Changes to a nanobody designed against NrdH-redoxin

The target was NrdH-redoxin from Chloroflexota: MARSFPVGRVDLSKEVVKLRKVKLYALSTCGWCRKTKRFLDANNVDYEYEYVDLLTGNDKVRALAEVEQYNPRKSFPTVVVQNGDTHVVIGYKESRLREVLGL

The starting nanobody, numbered sequentially rather than by an antibody scheme, was: QVQLQESGGGLVQAGGSLRLSCAASGSIFRMSDMGWYRQAPGKQRELVAHSITEDNIKYADSVKGRFTISRDNAKNTVYLQMNSLKPEDTAVYYCNALLQLSEDYGQYYWGQGTQVTVSS

The two are predicted to dock like this:
Amino acid sequence: MARSFPVGRVDLSKEVVKLRKVKLYALSTCGWCRKTKRFLDANNVDYEYEYVDLLTGNDKVRALAEVEQYNPRKSFPTVVVQNGDTHVVIGYKESRLREVLGL
Amino acid sequence: QVQLQESGGGLVQAGGSLRLSCAASGSIFRMSDMGWYRQAPGKQRELVAHSITEDNIKYADSVKGRFTISRDNAKNTVYLQMNSLKPEDTAVYYCNALLQLSEDYGQYYWGQGTQVTVSS
Repeated sequence: MARSFPVGRVDLSKEVVKLRKVKLYALSTCGWCRKTKRFLDANNVDYEYEYVDLLTGNDKVRALAEVEQYNPRKSFPTVVVQNGDTHVVIGYKESRLREVLGL
Repeated sequence: QVQLQESGGGLVQAGGSLRLSCAASGSIFRMSDMGWYRQAPGKQRELVAHSITEDNIKYADSVKGRFTISRDNAKNTVYLQMNSLKPEDTAVYYCNALLQLSEDYGQYYWGQGTQVTVSS
């Protein structure tokens, strides 16, 4: 997973770290979603999240399509980790999250 | 088993009305974030009406003033009242809702779709 840089930039370790993407698809009203978010926060994971149940319009349509692409059941929470490979963690699963995230 | 089922579609003349229903069946902790979508042949599915909560309702511009979304929480049912129908409203209409099966998790479900055909 190499990225090209302008001449004179060589810090590939920062680009590899920045290329890892963690996204939590969540519901504002679900207990497993809250536990998953607490786990990620407590372990200082750099991640993005969306409360899909609070989205409207095209954002809602987009988010549901994204979830379905990774998790056809469209169930929550769904965590997607992209670090060269794609890993999907469905439900509240601390052991799997530690494994996938290197914790 | 948990599912959403639409009903109320059919053939209607322009200017007419239809009322769609979508009911959840099975053991449900909470039904929320209910919406109606439609898809005409060769087009992308589009949002028609969205009831995030009873007090937070959004409509597509093309249906404002003609369509009304409502809900009956006791029956786990969402409705779409469609008035002043136009031929361009012809589509398969889909219900979408968040069904929480417990306090801990939930899932979005789609219904099977119901055809609405508006003749001129």

All structures and binding outcomes came from computational prediction of the interface, not from measurement.

The first mutant carried asparagine in place of Lys58, a binder CDR2 residue with no steady target contact. Set against the starting design, its predicted binding was superior, and it became the parent. Asn58 only grazed target Thr56, while binder Leu47 gained contact with target Gly57, and binder Ile52 and Gln100 each lost some packing. Removing a positive charge near target Lys60 may have helped.

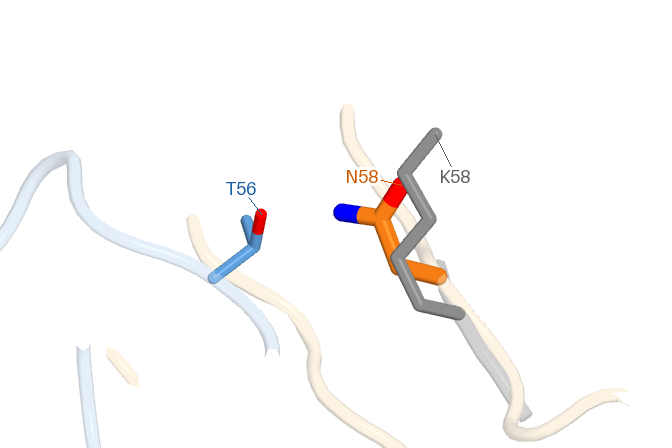
Asparagine in place of Lys58 beside target Thr56, with the old side chain gray, the new one orange and target residues blue. Throughout, dashed lines are the polar contacts of just the one model drawn; only those that persist from model to model count as bonds in the text.

Tryptophan was tried in place of CDR1 Asp33, which lay against target Asp53 and formed a salt bridge with target Lys60. This form was predicted to perform far worse than the parent. No reliable binding pose emerged. A bulky, neutral ring cannot pair with lysine as a carboxylate does, and it may also have crowded the site.

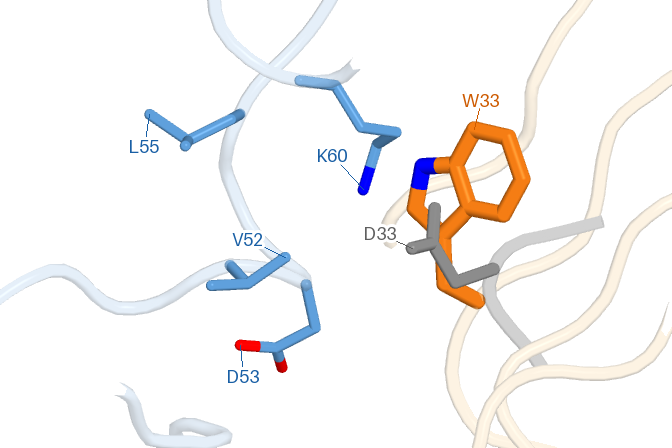
Tryptophan in place of Asp33, with target Val52, Asp53, Leu55 and Lys60.

Another mutant combined alanine in place of Asp33 with two CDR3 changes, methionine in place of Gly106 and phenylalanine in place of Tyr108. Asp33 held the salt bridge, and Gly106 made a backbone hydrogen bond with target Phe76. Tyr108 packed against target Val52, Lys60, Leu64 and Phe76 and hydrogen-bonded to Lys60 and the Lys74 backbone. The modelled interface was likely far poorer than the parent's. The complex could not be placed with confidence. Loss of the aspartate was a plausible cause, but the changes were not separated.

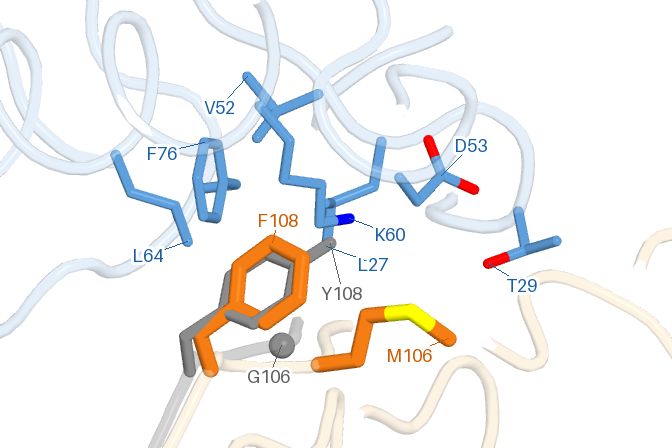
Phenylalanine in place of Tyr108 and methionine in place of Gly106, laid onto the parent's pose near target Leu27, Lys60, Leu64 and Phe76.

Within CDR3, isoleucine in place of Leu98 was combined with glutamine in place of Tyr105 and aspartate in place of Tyr108. Leu98 had touched target Leu27, Tyr105 target Trp32 and Ser75, and Tyr108 the largely hydrophobic patch around target Leu64 and Phe76. Predicted affinity was severely compromised. No dependable pose was found. Replacing both aromatic rings with polar groups may have cost too much packing, though no single change could be blamed.

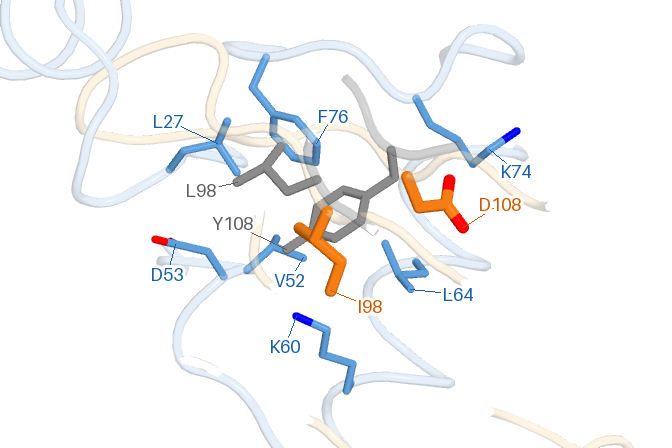
Aspartate in place of Tyr108 and isoleucine in place of Leu98, laid onto the parent's pose near target Leu27, Val52, Leu64 and Phe76.

Glutamate was introduced in place of Gly106, whose backbone bonded to target Phe76. Compared with the parent, the mutant showed superior predicted binding, and the change was carried forward. Glu106 gave up that bond and rested on target Leu27. Binder His50 and Asp104 gained hydrogen bonds to target Thr56 and Trp32, respectively, and binder Trp110 reached target Leu64, while binder Gln100 and Glu103 lost hydrogen bonds. The benefit may have come from this broader resettling.

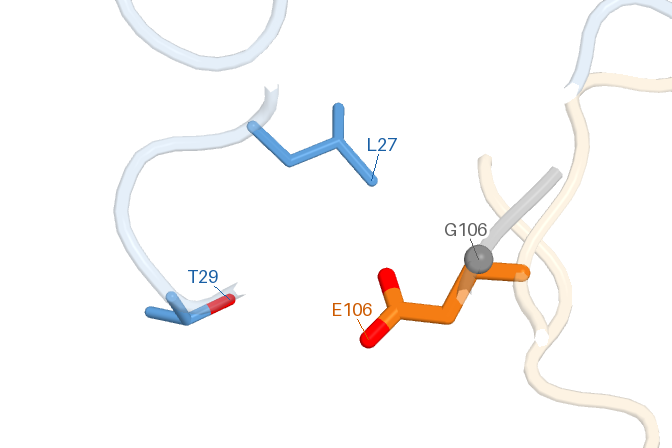
Glutamate in place of Gly106, with target Leu27 and Thr29.

The next change was leucine in place of CDR2 Ile52, which touched target Leu54. The modelled form performed on a par with the parent and was not kept. Leu52 lay against target Asp53 instead. Binder His50 shifted from target Thr56 to Lys60, and binder Tyr108 lost its hydrogen bond to that lysine. The similar aliphatic side chain apparently traded contacts without net gain.

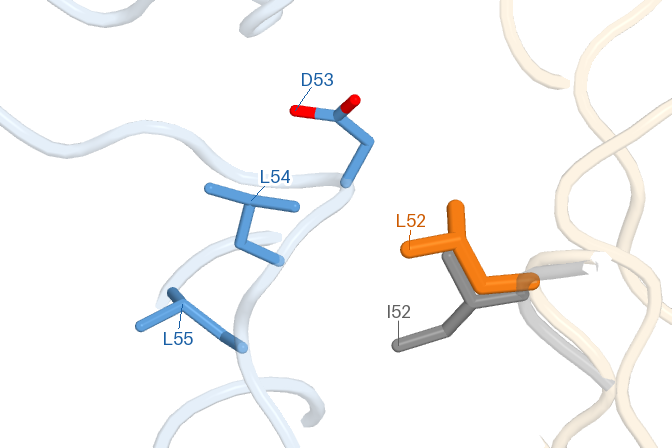
Leucine in place of Ile52, with target Asp53, Leu54 and Leu55.

Asparagine was placed at the position of Tyr105, which in this parent packed against target Ser75. The predicted interface was likely much weaker than the parent's. The mutant had no well-defined pose. A small amide covers much less surface than an aromatic ring, so the ring may have supported the interface or the shape of CDR3 more than its modest contact suggested.

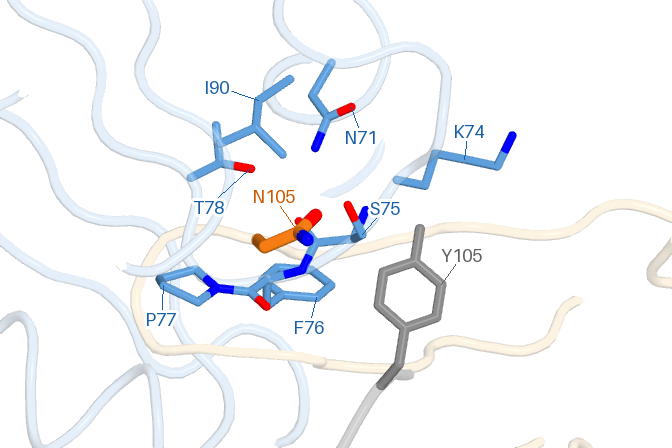
Asparagine in place of Tyr105, laid onto the parent's pose near target Lys74, Ser75, Phe76 and Pro77.

Glutamine was tested in place of Asp33, the salt-bridge partner of target Lys60. Computed affinity fell sharply. No trustworthy pose was obtained. Glutamine is polar but longer and uncharged, so this result, alongside those with tryptophan and alanine, suggested that the site needed the short, negatively charged side chain.

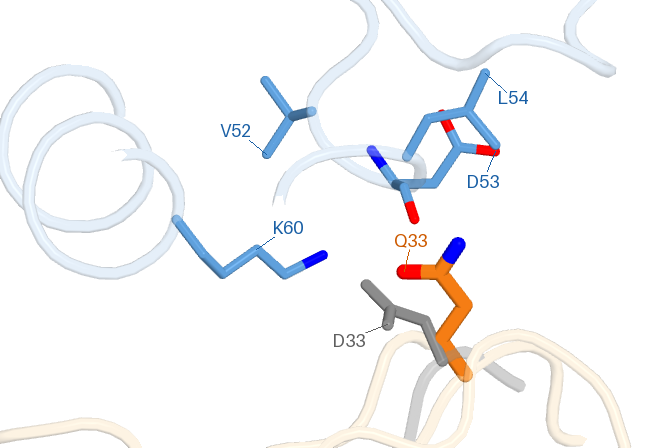
Glutamine in place of Asp33, laid onto the parent's pose near target Val52, Asp53, Leu54 and Lys60.

A further mutant had glycine in place of Glu106, arginine in place of Gln107 and serine in place of Tyr108. Glu106 had touched target Leu27, and Gln107 had packed against target Arg73 and Ser75 while bonding to the Arg73 backbone. Tyr108 had contacted target Val52, Lys60, Leu64, Lys74 and Phe76. Set against the parent, predicted binding was far inferior. The pose was unresolved, leaving no contacts from which to assign a cause among these CDR3 changes.

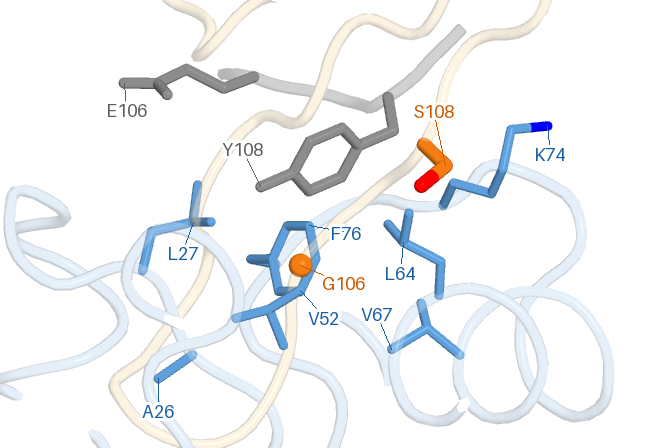
Serine in place of Tyr108 and glycine in place of Glu106, laid onto the parent's pose near target Leu27, Leu64, Lys74 and Phe76.

Proline was tried in place of CDR3 Glu103, which had no steady target contact in this parent. The form was predicted to perform much worse than the parent. It could not be positioned reliably on the target. Proline restricts the backbone and lacks an amide hydrogen, so it may have distorted the stretch of CDR3 that ran alongside target Gly31 and Trp32.

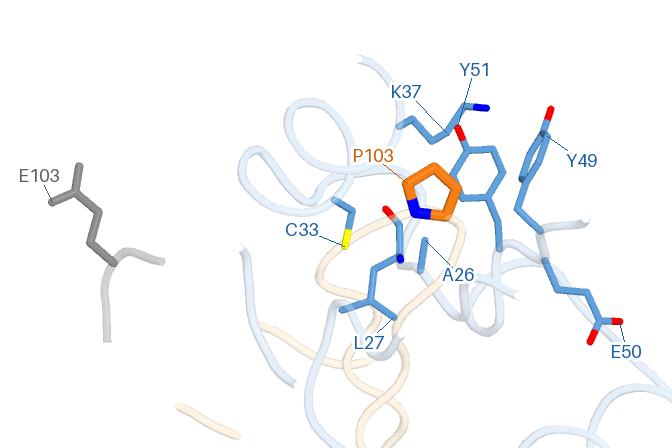
Proline in place of Glu103, laid onto the parent's pose near target Leu27, Cys33, Lys37 and Tyr49.

Glycine in place of CDR1 Ser32 was combined with glycine in place of Glu106 and arginine in place of Gln107. Ser32 had no steady target contact, Glu106 touched target Leu27, and Gln107 engaged target Arg73 and Ser75. The computed interface was likely better than the parent's, and this mutant became the new parent. Gly106 recovered the backbone bond with target Phe76, and Arg107 lay along target Lys74 and Ser75. Binder Leu98 gained packing on target Val52 and Asp53, while binder Tyr108 left Val52. Gly32 made no steady contact, and this comparison could not apportion the credit.

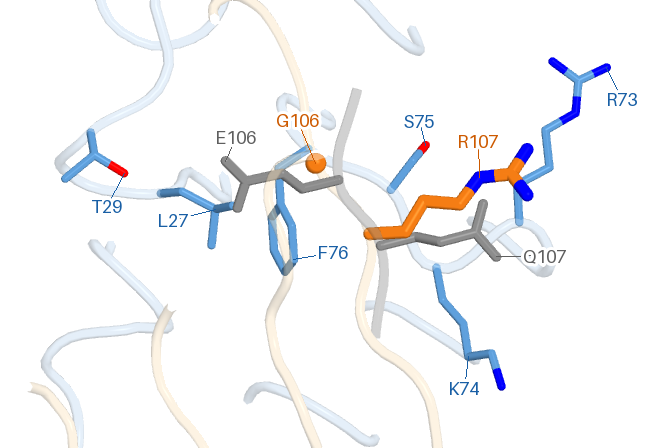
Arginine in place of Gln107 and glycine in place of Glu106, with target Leu27, Arg73, Lys74, Ser75 and Phe76.

Serine alone was then tested in place of Tyr108. The tyrosine now packed against target Leu64, Val67, Lys74 and Phe76 and hydrogen-bonded to the backbone of Leu64, Glu68 and Lys74. Predicted affinity was essentially unaltered, and the parent was retained. Ser108 kept only the backbone bond with target Lys74, suggesting that the ring was dispensable here. This mutant differed from the earlier, poorly ranked Ser108 mutant only in having Gly32. That glycine therefore appeared to matter, perhaps through the conformation of CDR1, although the contacts did not explain it.

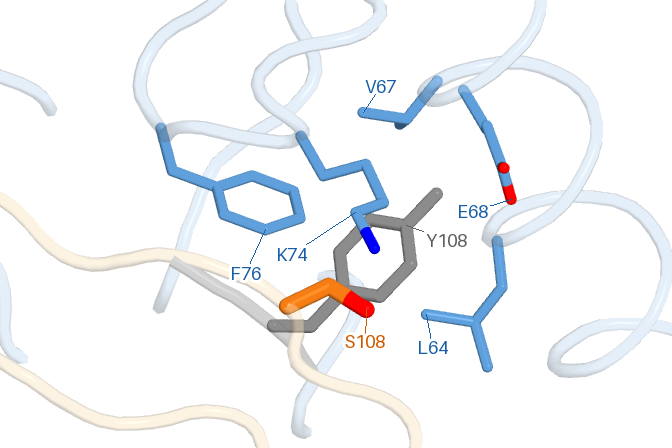
Serine in place of Tyr108, with target Leu64, Val67, Glu68, Lys74 and Phe76.

Tryptophan was introduced in place of CDR2 His50, which hydrogen-bonded to target Thr56 and packed against it and Lys60. Relative to the parent, modelled binding was far inferior. Trp50 kept only the packing on target Thr56. In the binder framework, Tyr37 lost contact with target Val61 and Leu64, and Leu47 with target Thr56. The larger ring probably pushed this face of the nanobody away from the target.

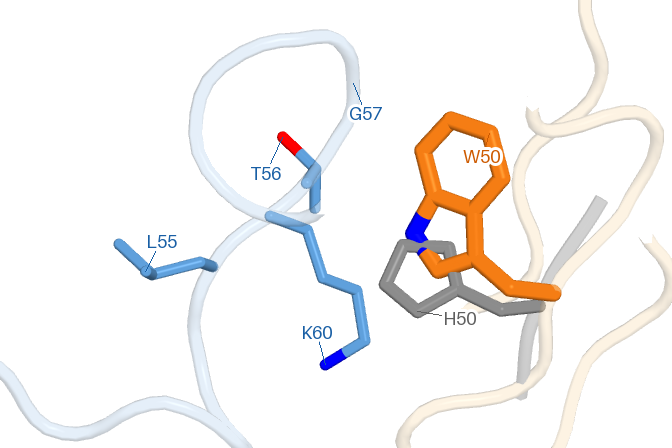
Tryptophan in place of His50, with target Leu55, Thr56, Gly57 and Lys60.

The next mutant had threonine in place of CDR3 Asp104, which packed against target Trp32 and made backbone hydrogen bonds with it and Gly31. It was predicted to perform about as well as the parent and was not adopted. Thr104 lost the bond to target Gly31 but kept both interactions with Trp32. The position seemed to depend more on its main chain than on its charge.

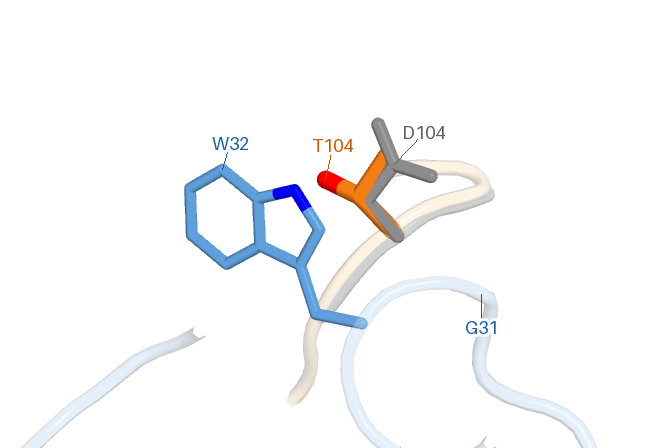
Threonine in place of Asp104, with target Gly31 and Trp32.

Asparagine was tried in place of Tyr108, whose ring covered target Leu64, Val67, Lys74 and Phe76. The predicted interface was likely equal to that of the parent, which stayed in place. Asn108 packed against target Lys74 and preserved the backbone bond to it. Binder Leu98 gained contact with target Leu64, perhaps offsetting the missing ring.

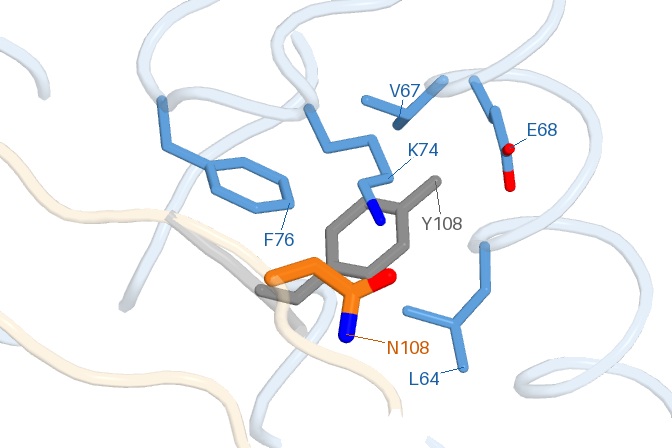
Asparagine in place of Tyr108, with target Leu64, Val67, Glu68, Lys74 and Phe76.

Threonine in place of Asn58 was combined with glutamine in place of Arg107 and isoleucine in place of Tyr108. Asn58 had grazed target Thr56, Arg107 had lain along target Lys74 and Ser75, and Tyr108 had covered the patch around target Leu64. Expected affinity was about unchanged, and none of the changes was kept. Thr58 packed against target Thr56, and Gln107 added a bond to the target Arg73 backbone. Ile108 retained the tyrosine's packing and backbone bond but not its hydroxyl bonds. Binder Leu98 lost contact with target Phe76, and gains and losses apparently balanced.

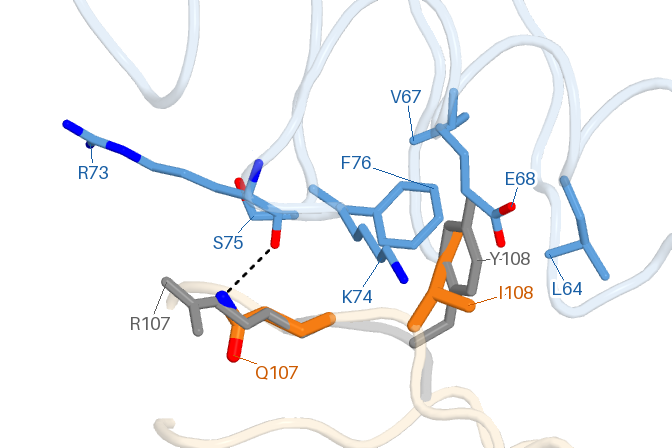
Isoleucine in place of Tyr108 and glutamine in place of Arg107, with target Leu64, Val67, Arg73, Lys74, Ser75 and Phe76.

Another CDR3 mutant carried asparagine in place of Gln100, tryptophan in place of Tyr105 and asparagine in place of Tyr108. Gln100 had hydrogen-bonded to target Thr29 and touched Cys30, Tyr105 had rested on target Trp32, and Tyr108 had spanned target Leu64, Val67, Lys74 and Phe76. Its predicted binding was indistinguishable from that of the parent, which was retained. Asn100 bonded to the side chain and backbone of target Thr29, Trp105 packed against target Trp32 and Ser75, and Asn108 kept only its backbone bond. Preserving an amide at binder position 100 and an aromatic ring at 105 probably made those changes tolerable.

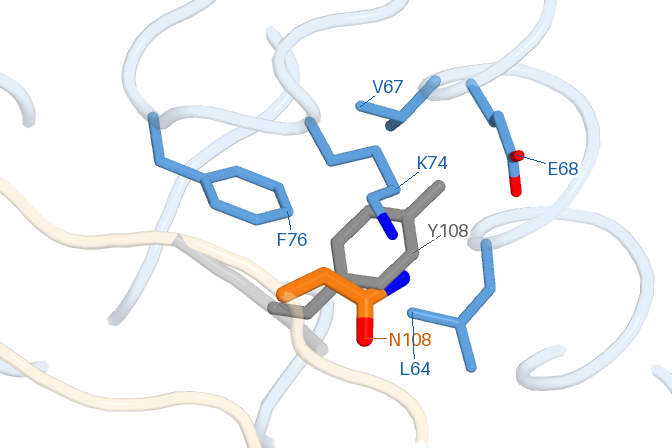
Asparagine in place of Tyr108, with target Leu64, Val67, Glu68, Lys74 and Phe76.

The best design overall had glycine in place of Ser32, asparagine in place of Lys58 and arginine in place of Gln107, with position 106 back at glycine. It was predicted to bind far better than the starting nanobody, through a confidently modelled interface. Its sequence was: QVQLQESGGGLVQAGGSLRLSCAASGSIFRMGDMGWYRQAPGKQRELVAHSITEDNINYADSVKGRFTISRDNAKNTVYLQMNSLKPEDTAVYYCNALLQLSEDYGRYYWGQGTQVTVSS

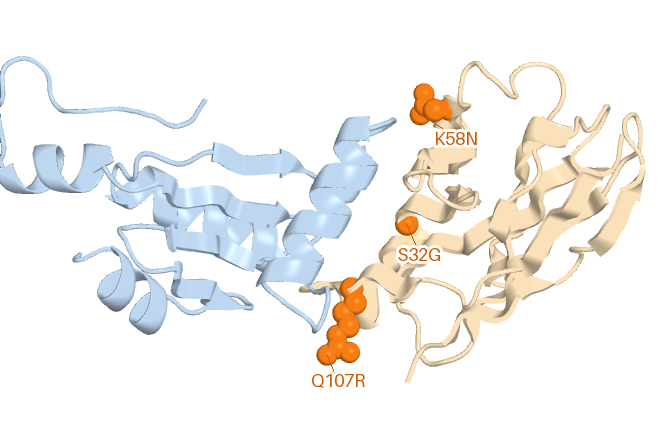
The final complex, with the target pale blue, the binder pale orange and side chains that differ from the start shown as orange spheres.

The predictions favored a binder with aspartate at position 33 to pair with target Lys60, histidine at 50 against target Thr56, and framework Tyr37 and Leu47 packed on the target stretch from Thr56 to Leu64. In CDR3, they favored a hydrophobic side chain at 98 near target Leu27 and Phe76, an amide at 100 for target Thr29, and an aromatic ring at 105 beside target Trp32. Backbone bonds from binder residues 103, 104, 106 and 108 to target Gly31, Trp32, Phe76 and Lys74 completed the interface. Asparagine was preferred to lysine at binder position 58, and with Gly32 present, position 108 accepted small polar or aliphatic side chains. The predictions disfavored removing the charge at 33, tryptophan at 50, proline at 103 and a small polar residue at 105.